# Designing a minibinder for a DUF1488 domain-containing protein from Burkholderiaceae

Target sequence: MQINFPKEVPEYSGRELTLAFPAMVDGERVECMITAEALEDHFGAASPRIEDMLGAFSTHRERIEAATRRLLSETGAQCVVLRSGYVRFYEANWRA

Starting binder: SNFNFNYNLPGMNRKELKAAEKELIEEIKSVLAELKGDPEIQAKFSKIIVQALQLPLREMVQAMIPILSELQKELEEIRRRAAQ

Modelled complex:
Amino acid sequence: MQINFPKEVPEYSGRELTLAFPAMVDGERVECMITAEALEDHFGAASPRIEDMLGAFSTHRERIEAATRRLLSETGAQCVVLRSGYVRFYEANWRA
Amino acid sequence: SNFNFNYNLPGMNRKELKAAEKELIEEIKSVLAELKGDPEIQAKFSKIIVQALQLPLREMVQAMIPILSELQKELEEIRRRAAQ
Repeated sequence: MQINFPKEVPEYSGRELTLAFPAMVDGERVECMITAEALEDHFGAASPRIEDMLGAFSTHRERIEAATRRLLSETGAQCVVLRSGYVRFYEANWRA
Repeated sequence: SNFNFNYNLPGMNRKELKAAEKELIEEIKSVLAELKGDPEIQAKFSKIIVQALQLPLREMVQAMIPILSELQKELEEIRRRAAQ
């Protein structure tokens, strides 16, 4: 499984409180999302406002992409949502 | 194991659910660390845990309780065999 992340600006959803960003999985485009809660709990977002979410994503993009790569690998490249609990489960893998 | 996760899930607010999430995930990680010698158990439970972590908070906490119970059973089984 070959996974890479196009460097596009994530798409904000105020209704879902998520940022959506693409991954390419074996040449196919897959939608990935990260929740405002995950950005607040683990990536320094001060609030779920669009500017705080985008700022946290931009600052920590590599860590977010690393967690998302693992999630895509484990789920078989389905549409995925990176939630706070998942990041907490794998926290030791990129912080320690 | 010696911990008691007696949660009133229907009555729990978001703050209580977040605390339960943290407690359950930390304990699951602790039990999985003790099960490192069994890669099939590690892979099986990691897959089930990842699937549960895709769920909204309340549903995720609900799913984690039986997962932890099953993991504790596996750990007791391994400890029982090691004592023989």

All structures and binding outcomes here come from computational prediction, not from measurement.

## Trial 1: Val50 to Ala

What does a smaller side chain do here in the binder's helix 2?

Prediction: The swap is tolerated, and the starting design remains the current lead. Valine rests against target Glu74 and Tyr86, while alanine reaches only Glu74. New contacts nearby, including a hydrogen bond from binder Ser46 to Glu74, may compensate.

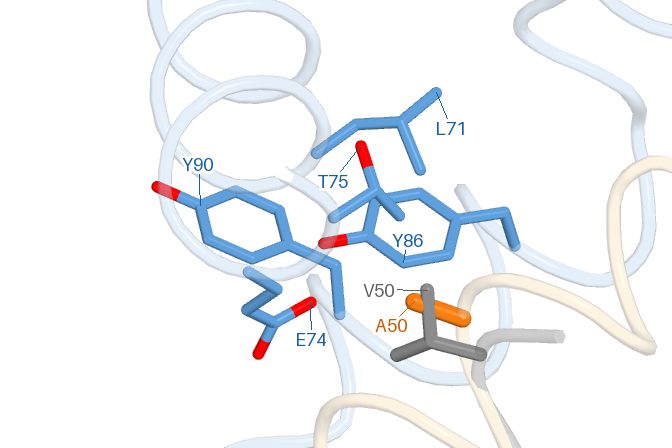
Val50 to Ala near target Glu74 and Tyr86, with the old side chain gray, the new one orange and target residues blue. The close-ups each come from a single predicted structure, whose polar contacts are dashed; the text goes by what most predictions agree on, which may be fewer bonds.

## Trial 2: Glu21 to Met

What happens when this helix 1 acid becomes hydrophobic?

Prediction: The design ranks lower. Glutamate forms a salt bridge with target Arg88, whereas methionine only lies against target Gly85, apparently a poor exchange.

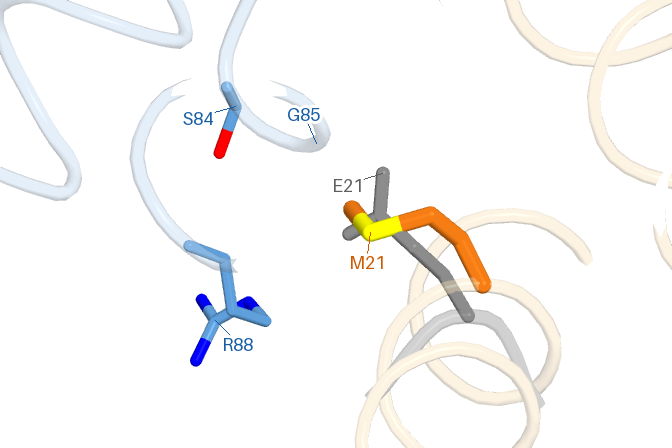
Glu21 to Met near target Gly85 and Arg88.

## Trial 3: Arg14 to Ser, Lys29 to Asp, Val50 to Phe

How do two lost positive charges and an added ring fare?

Prediction: The trio underperforms in silico. Ser14 gives up the salt bridge to target Glu37, and Asp29 leaves the target's Arg88 backbone and Phe89 for its Asn93. Phe50 spreads over a wider patch, including target Leu71, Phe89 and Trp94, but its own effect cannot be separated out.

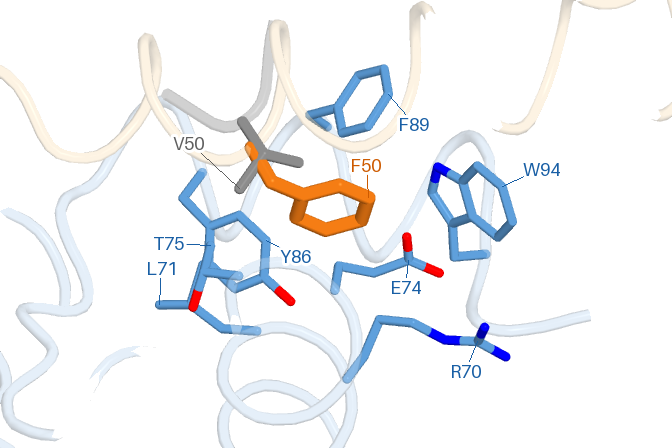
Val50 to Phe near target Leu71, Tyr86, Phe89 and Trp94.

## Trial 4: Lys18 to Asn, Ile25 to Leu, Gln54 to Met

What follows from these swaps across helices 1 and 2?

Prediction: Predicted affinity decreases sharply. Asn18 replaces salt bridges to target Glu37 and Asp41 with a hydrogen bond to Glu37. Leu25 only grazes target Gly85 and Phe89, where isoleucine sits snugly, and binder Lys29 and Leu32 also lose Phe89. Met54 adds packing on target Thr75 and Val80, but the loosening of helix 1 may matter more.

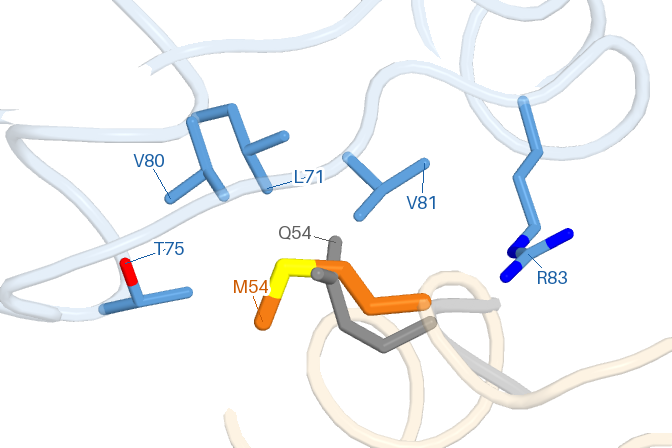
Gln54 to Met near target Leu71, Thr75 and Val80.

## Trial 5: Glu21 to Val, Leu32 to Ile, Leu53 to Phe

What do two beta-branched residues and an aromatic one do?

Prediction: The design ranks far lower, and the model cannot place it reliably on the target. Valine cannot keep the salt bridge to target Arg88, and both replaced leucines touch target Phe89 in the current lead. Any of the three could be responsible.

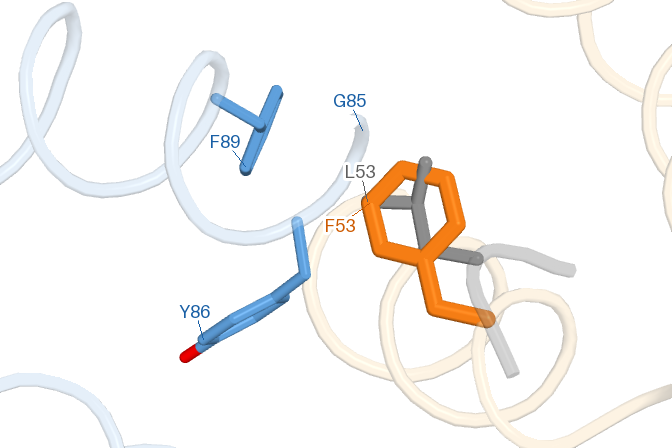
Leu53 to Phe near target Gly85, Tyr86 and Phe89.

## Trial 6: Leu53 to Gln

How does a polar side chain of similar size fare here?

Prediction: It is predicted to be severely damaging, leaving the binding position uncertain. Leucine nestles against target Gly85, Tyr86 and Phe89. Glycine leaves room beside the two rings, and an amide probably suits this nonpolar hollow poorly.

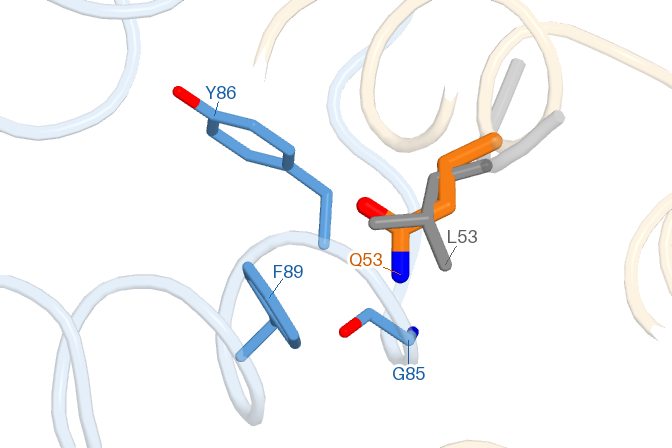
Leu53 to Gln near target Gly85, Tyr86 and Phe89.

## Trial 7: Lys18 to Leu

What if this helix 1 lysine becomes a branched hydrocarbon?

Prediction: A large decrease in predicted affinity follows. Lysine pairs with target Glu37 and Asp41, while leucine merely brushes target Glu37 and Arg88. Binder Lys22 also parts from Arg88. The lysine likely anchors this end of the helix to the acidic patch.

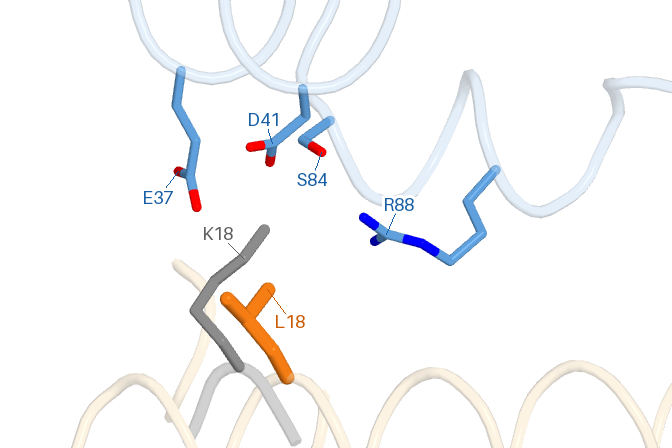
Lys18 to Leu near target Glu37, Asp41 and Arg88.

## Trial 8: Ile49 to Val

What does removing one carbon here in helix 2 do?

Prediction: The variant ranks higher and becomes the current lead. Valine keeps isoleucine's contact with target Phe89, and binder Lys29, Leu32 and Ala33 now meet target Trp94. The smaller residue may let helix 1 settle against that ring.

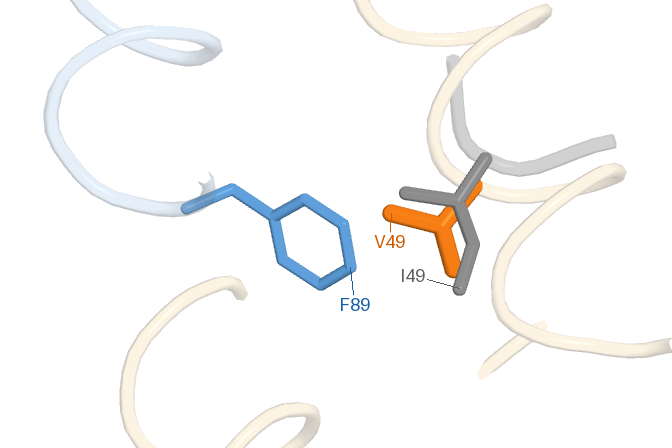
Ile49 to Val near target Phe89.

## Trial 9: Lys36 to Arg

How does exchanging one basic residue for another fare?

Prediction: The rank is about the same, so Lys36 stays. Lysine leans on target Trp94, while arginine hydrogen-bonds to the backbone of target Asn93, Trp94 and Arg95. Bonds near a chain end may gain little because they compete with water.

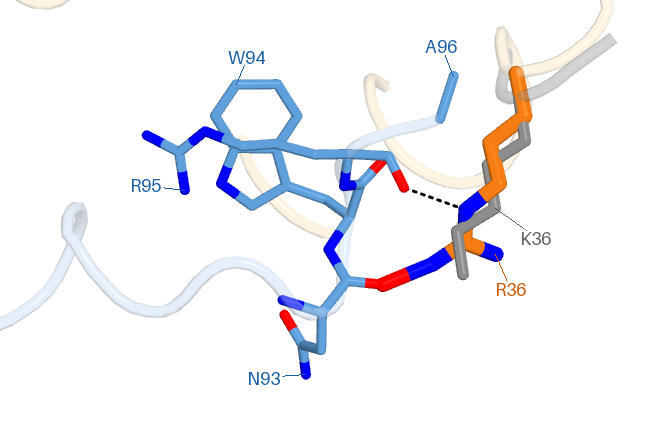
Lys36 to Arg near target Asn93, Trp94, Arg95 and Ala96.

## Trial 10: Ser46 to Ile

What does a larger, nonpolar residue do at this helix 2 position?

Prediction: The swap is predicted to be advantageous and joins Val49 in the current lead. Serine touches target Trp94, while isoleucine reaches both Trp94 and Phe89. Covering these rings with hydrocarbon plausibly outweighs binder Lys36 losing Trp94 and binder Val50 losing Phe89.

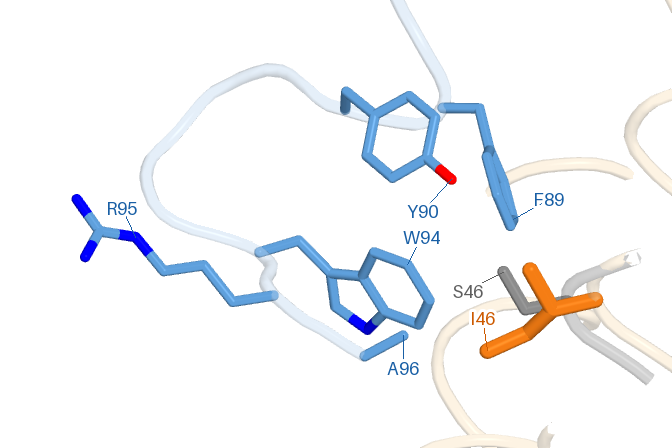
Ser46 to Ile near target Phe89 and Trp94.

## Trial 11: Leu75 to Ala

What happens when this helix 3 side chain shrinks?

Prediction: The rank hardly moves, and the current lead stands. Neither residue makes lasting contact with the target, which probably explains the indifference.

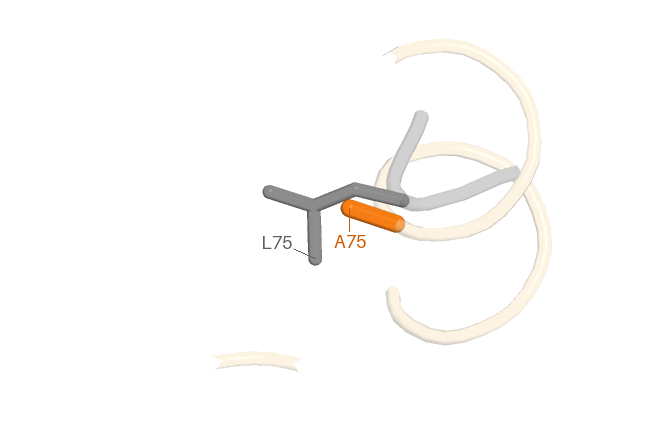
Leu75 to Ala, with no target residue close enough to draw.

## Trial 12: Lys15 to Ala

What does removing this positive charge from helix 1 do?

Prediction: Predicted affinity is essentially unchanged, and Lys15 is kept. Unlike binder Arg14 and Lys18, it has no steady partner on the target, and neither does alanine.

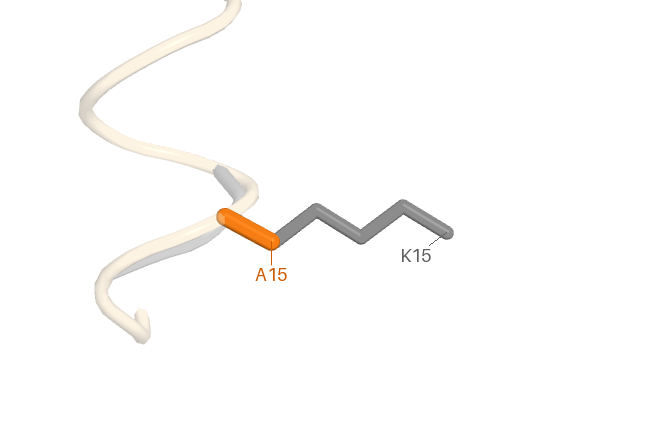
Lys15 to Ala, with no target residue near enough to show.

## Trial 13: Leu32 to Ile, Leu53 to Tyr, Pro56 to Asp

How do two altered leucines and an acid in the loop fare?

Prediction: The combination underperforms badly in silico. Ile32 keeps target Phe89 but loses Trp94, and Asp56 scarcely reaches target Arg83, on which proline rests. Tyr53 retains leucine's partners, yet binder Ile25 loses target Gly85 and binder Lys29 leaves target Arg88 and Phe89. The bulkier ring may displace helix 1, though this trial cannot isolate it.

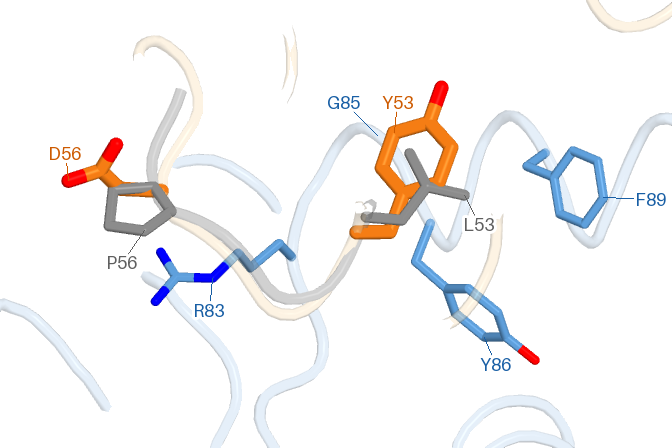
Leu53 to Tyr and Pro56 to Asp near target Arg83, Gly85, Tyr86 and Phe89.

## Trial 14: Lys29 to Arg, Val50 to Ala, Leu71 to Met

What comes of one swap in each binder helix?

Prediction: Predicted affinity increases, and all three enter the current lead. Arg29 lies on target Ala92, abandoning lysine's contacts with target Arg88, Phe89 and Trp94. Ala50 keeps target Tyr86 but loses Glu74, and binder Met71, like leucine, makes no steady contact. Binder Ile46 and Lys47 now reach target Glu74 and Thr75 respectively, suggesting that helix 2 reseats. Val50 to Ala alone made no difference in the starting design, so no single swap earns the credit.

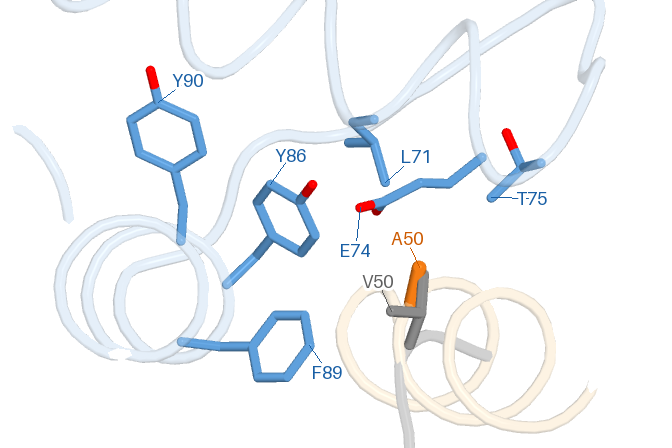
Val50 to Ala near target Glu74, Thr75 and Tyr86.

## Trial 15: Lys18 to Arg, Arg29 to Glu, Pro56 to Ala

What do a different base, a charge reversal and a loop swap do together?

Prediction: The design ranks much lower, with no dependable docking position. The swaps alter the residues that meet target Glu37 and Asp41, Ala92, and Arg83. Arg18 keeps its positive charge, so either its shape or the other swaps may be at fault.

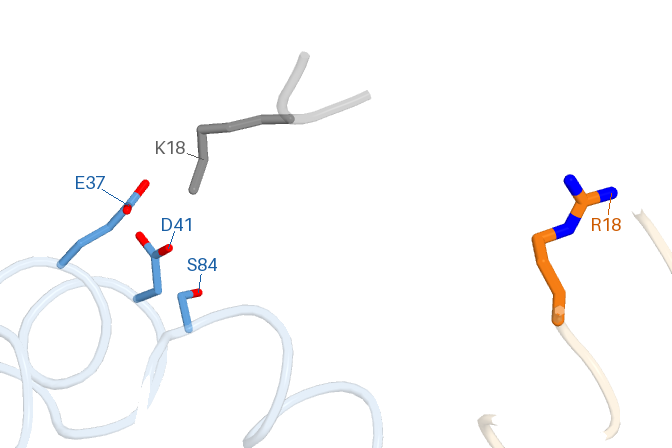
Lys18 to Arg near target Glu37 and Asp41, overlaid on the earlier design's pose.

## Trial 16: Arg29 to Phe, Gln54 to Ile, Pro56 to Gln

How do two hydrophobic swaps and an amide in the loop fare?

Prediction: They are predicted to be highly damaging, and no trustworthy complex emerges. Isoleucine cannot make Gln54's side-chain hydrogen bond to the backbone of target Val81. Arg29's contact with target Ala92 and Pro56's with target Arg83 are also at stake, so the cause is unresolved.

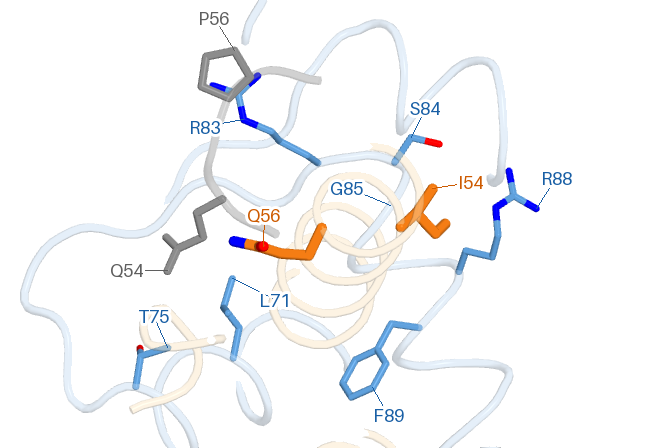
Gln54 to Ile and Pro56 to Gln near target Leu71, Thr75 and Arg83, overlaid on the earlier design's pose.

## Trial 17: Lys18 to Tyr, Glu21 to Ser, Leu53 to Asp

What results from a ring, a small alcohol and an acid?

Prediction: Predicted affinity decreases steeply. Tyr18 touches target Glu37 but forms no salt bridges, and Ser21 loses target Gly85. Asp53 keeps target Tyr86 and gains a backbone hydrogen bond to Arg83, but loses Gly85 and Phe89. New salt bridges from binder Lys22 to target Asp41 and binder Glu26 to target Arg88 do not rescue the design.

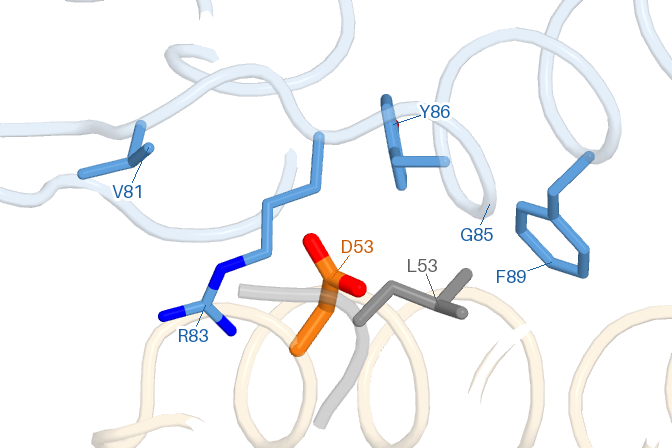
Leu53 to Asp near target Arg83, Gly85, Tyr86 and Phe89.

## The final design

The best design comes from trial 14 and carries Arg29, Ile46, Val49, Ala50 and Met71. It ranks far higher than the start, with a confidently predicted interface.

Final binder: SNFNFNYNLPGMNRKELKAAEKELIEEIRSVLAELKGDPEIQAKFIKIVAQALQLPLREMVQAMIPILSEMQKELEEIRRRAAQ

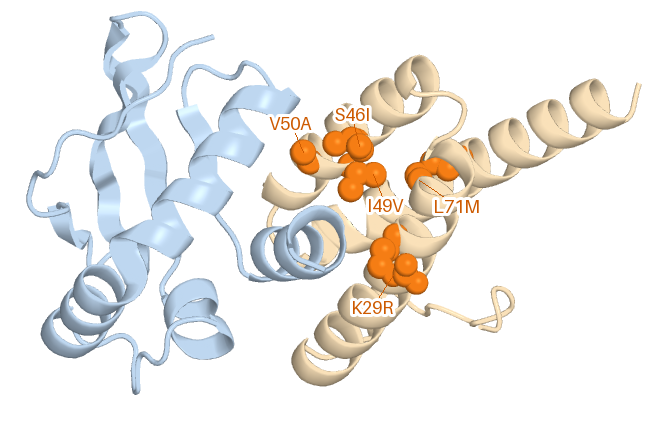
The final complex, with the target pale blue, the binder pale orange and side chains that differ from the start as orange spheres.

## What this target wants from a binder

The predictions favor aliphatic side chains around target Gly85, Tyr86, Phe89 and Trp94, supplied by binder Ile25, Leu32, Ile46, Val49, Ala50 and Leu53. Fit appears to matter more than bulk, since position 46 benefits from growing and position 49 from shrinking.

They also favor positive charge from binder Arg14 and Lys18 facing target Glu37 and Asp41. Binder Glu21 is preferred to methionine, although it ends up against target Gly85 without its original salt bridge. Binder Gln54, Leu55 and Pro56 hold the target's Val80 to Arg83 stretch through packing and hydrogen bonds to its backbone.

The clearest things to avoid are a polar residue at binder position 53 and loss of the charge at 18. Aromatics at 53 and replacements of Gln54 or Pro56 also rank far lower, but only appear alongside other swaps. Binder positions 15 and 75 tolerate alanine with no predicted gain.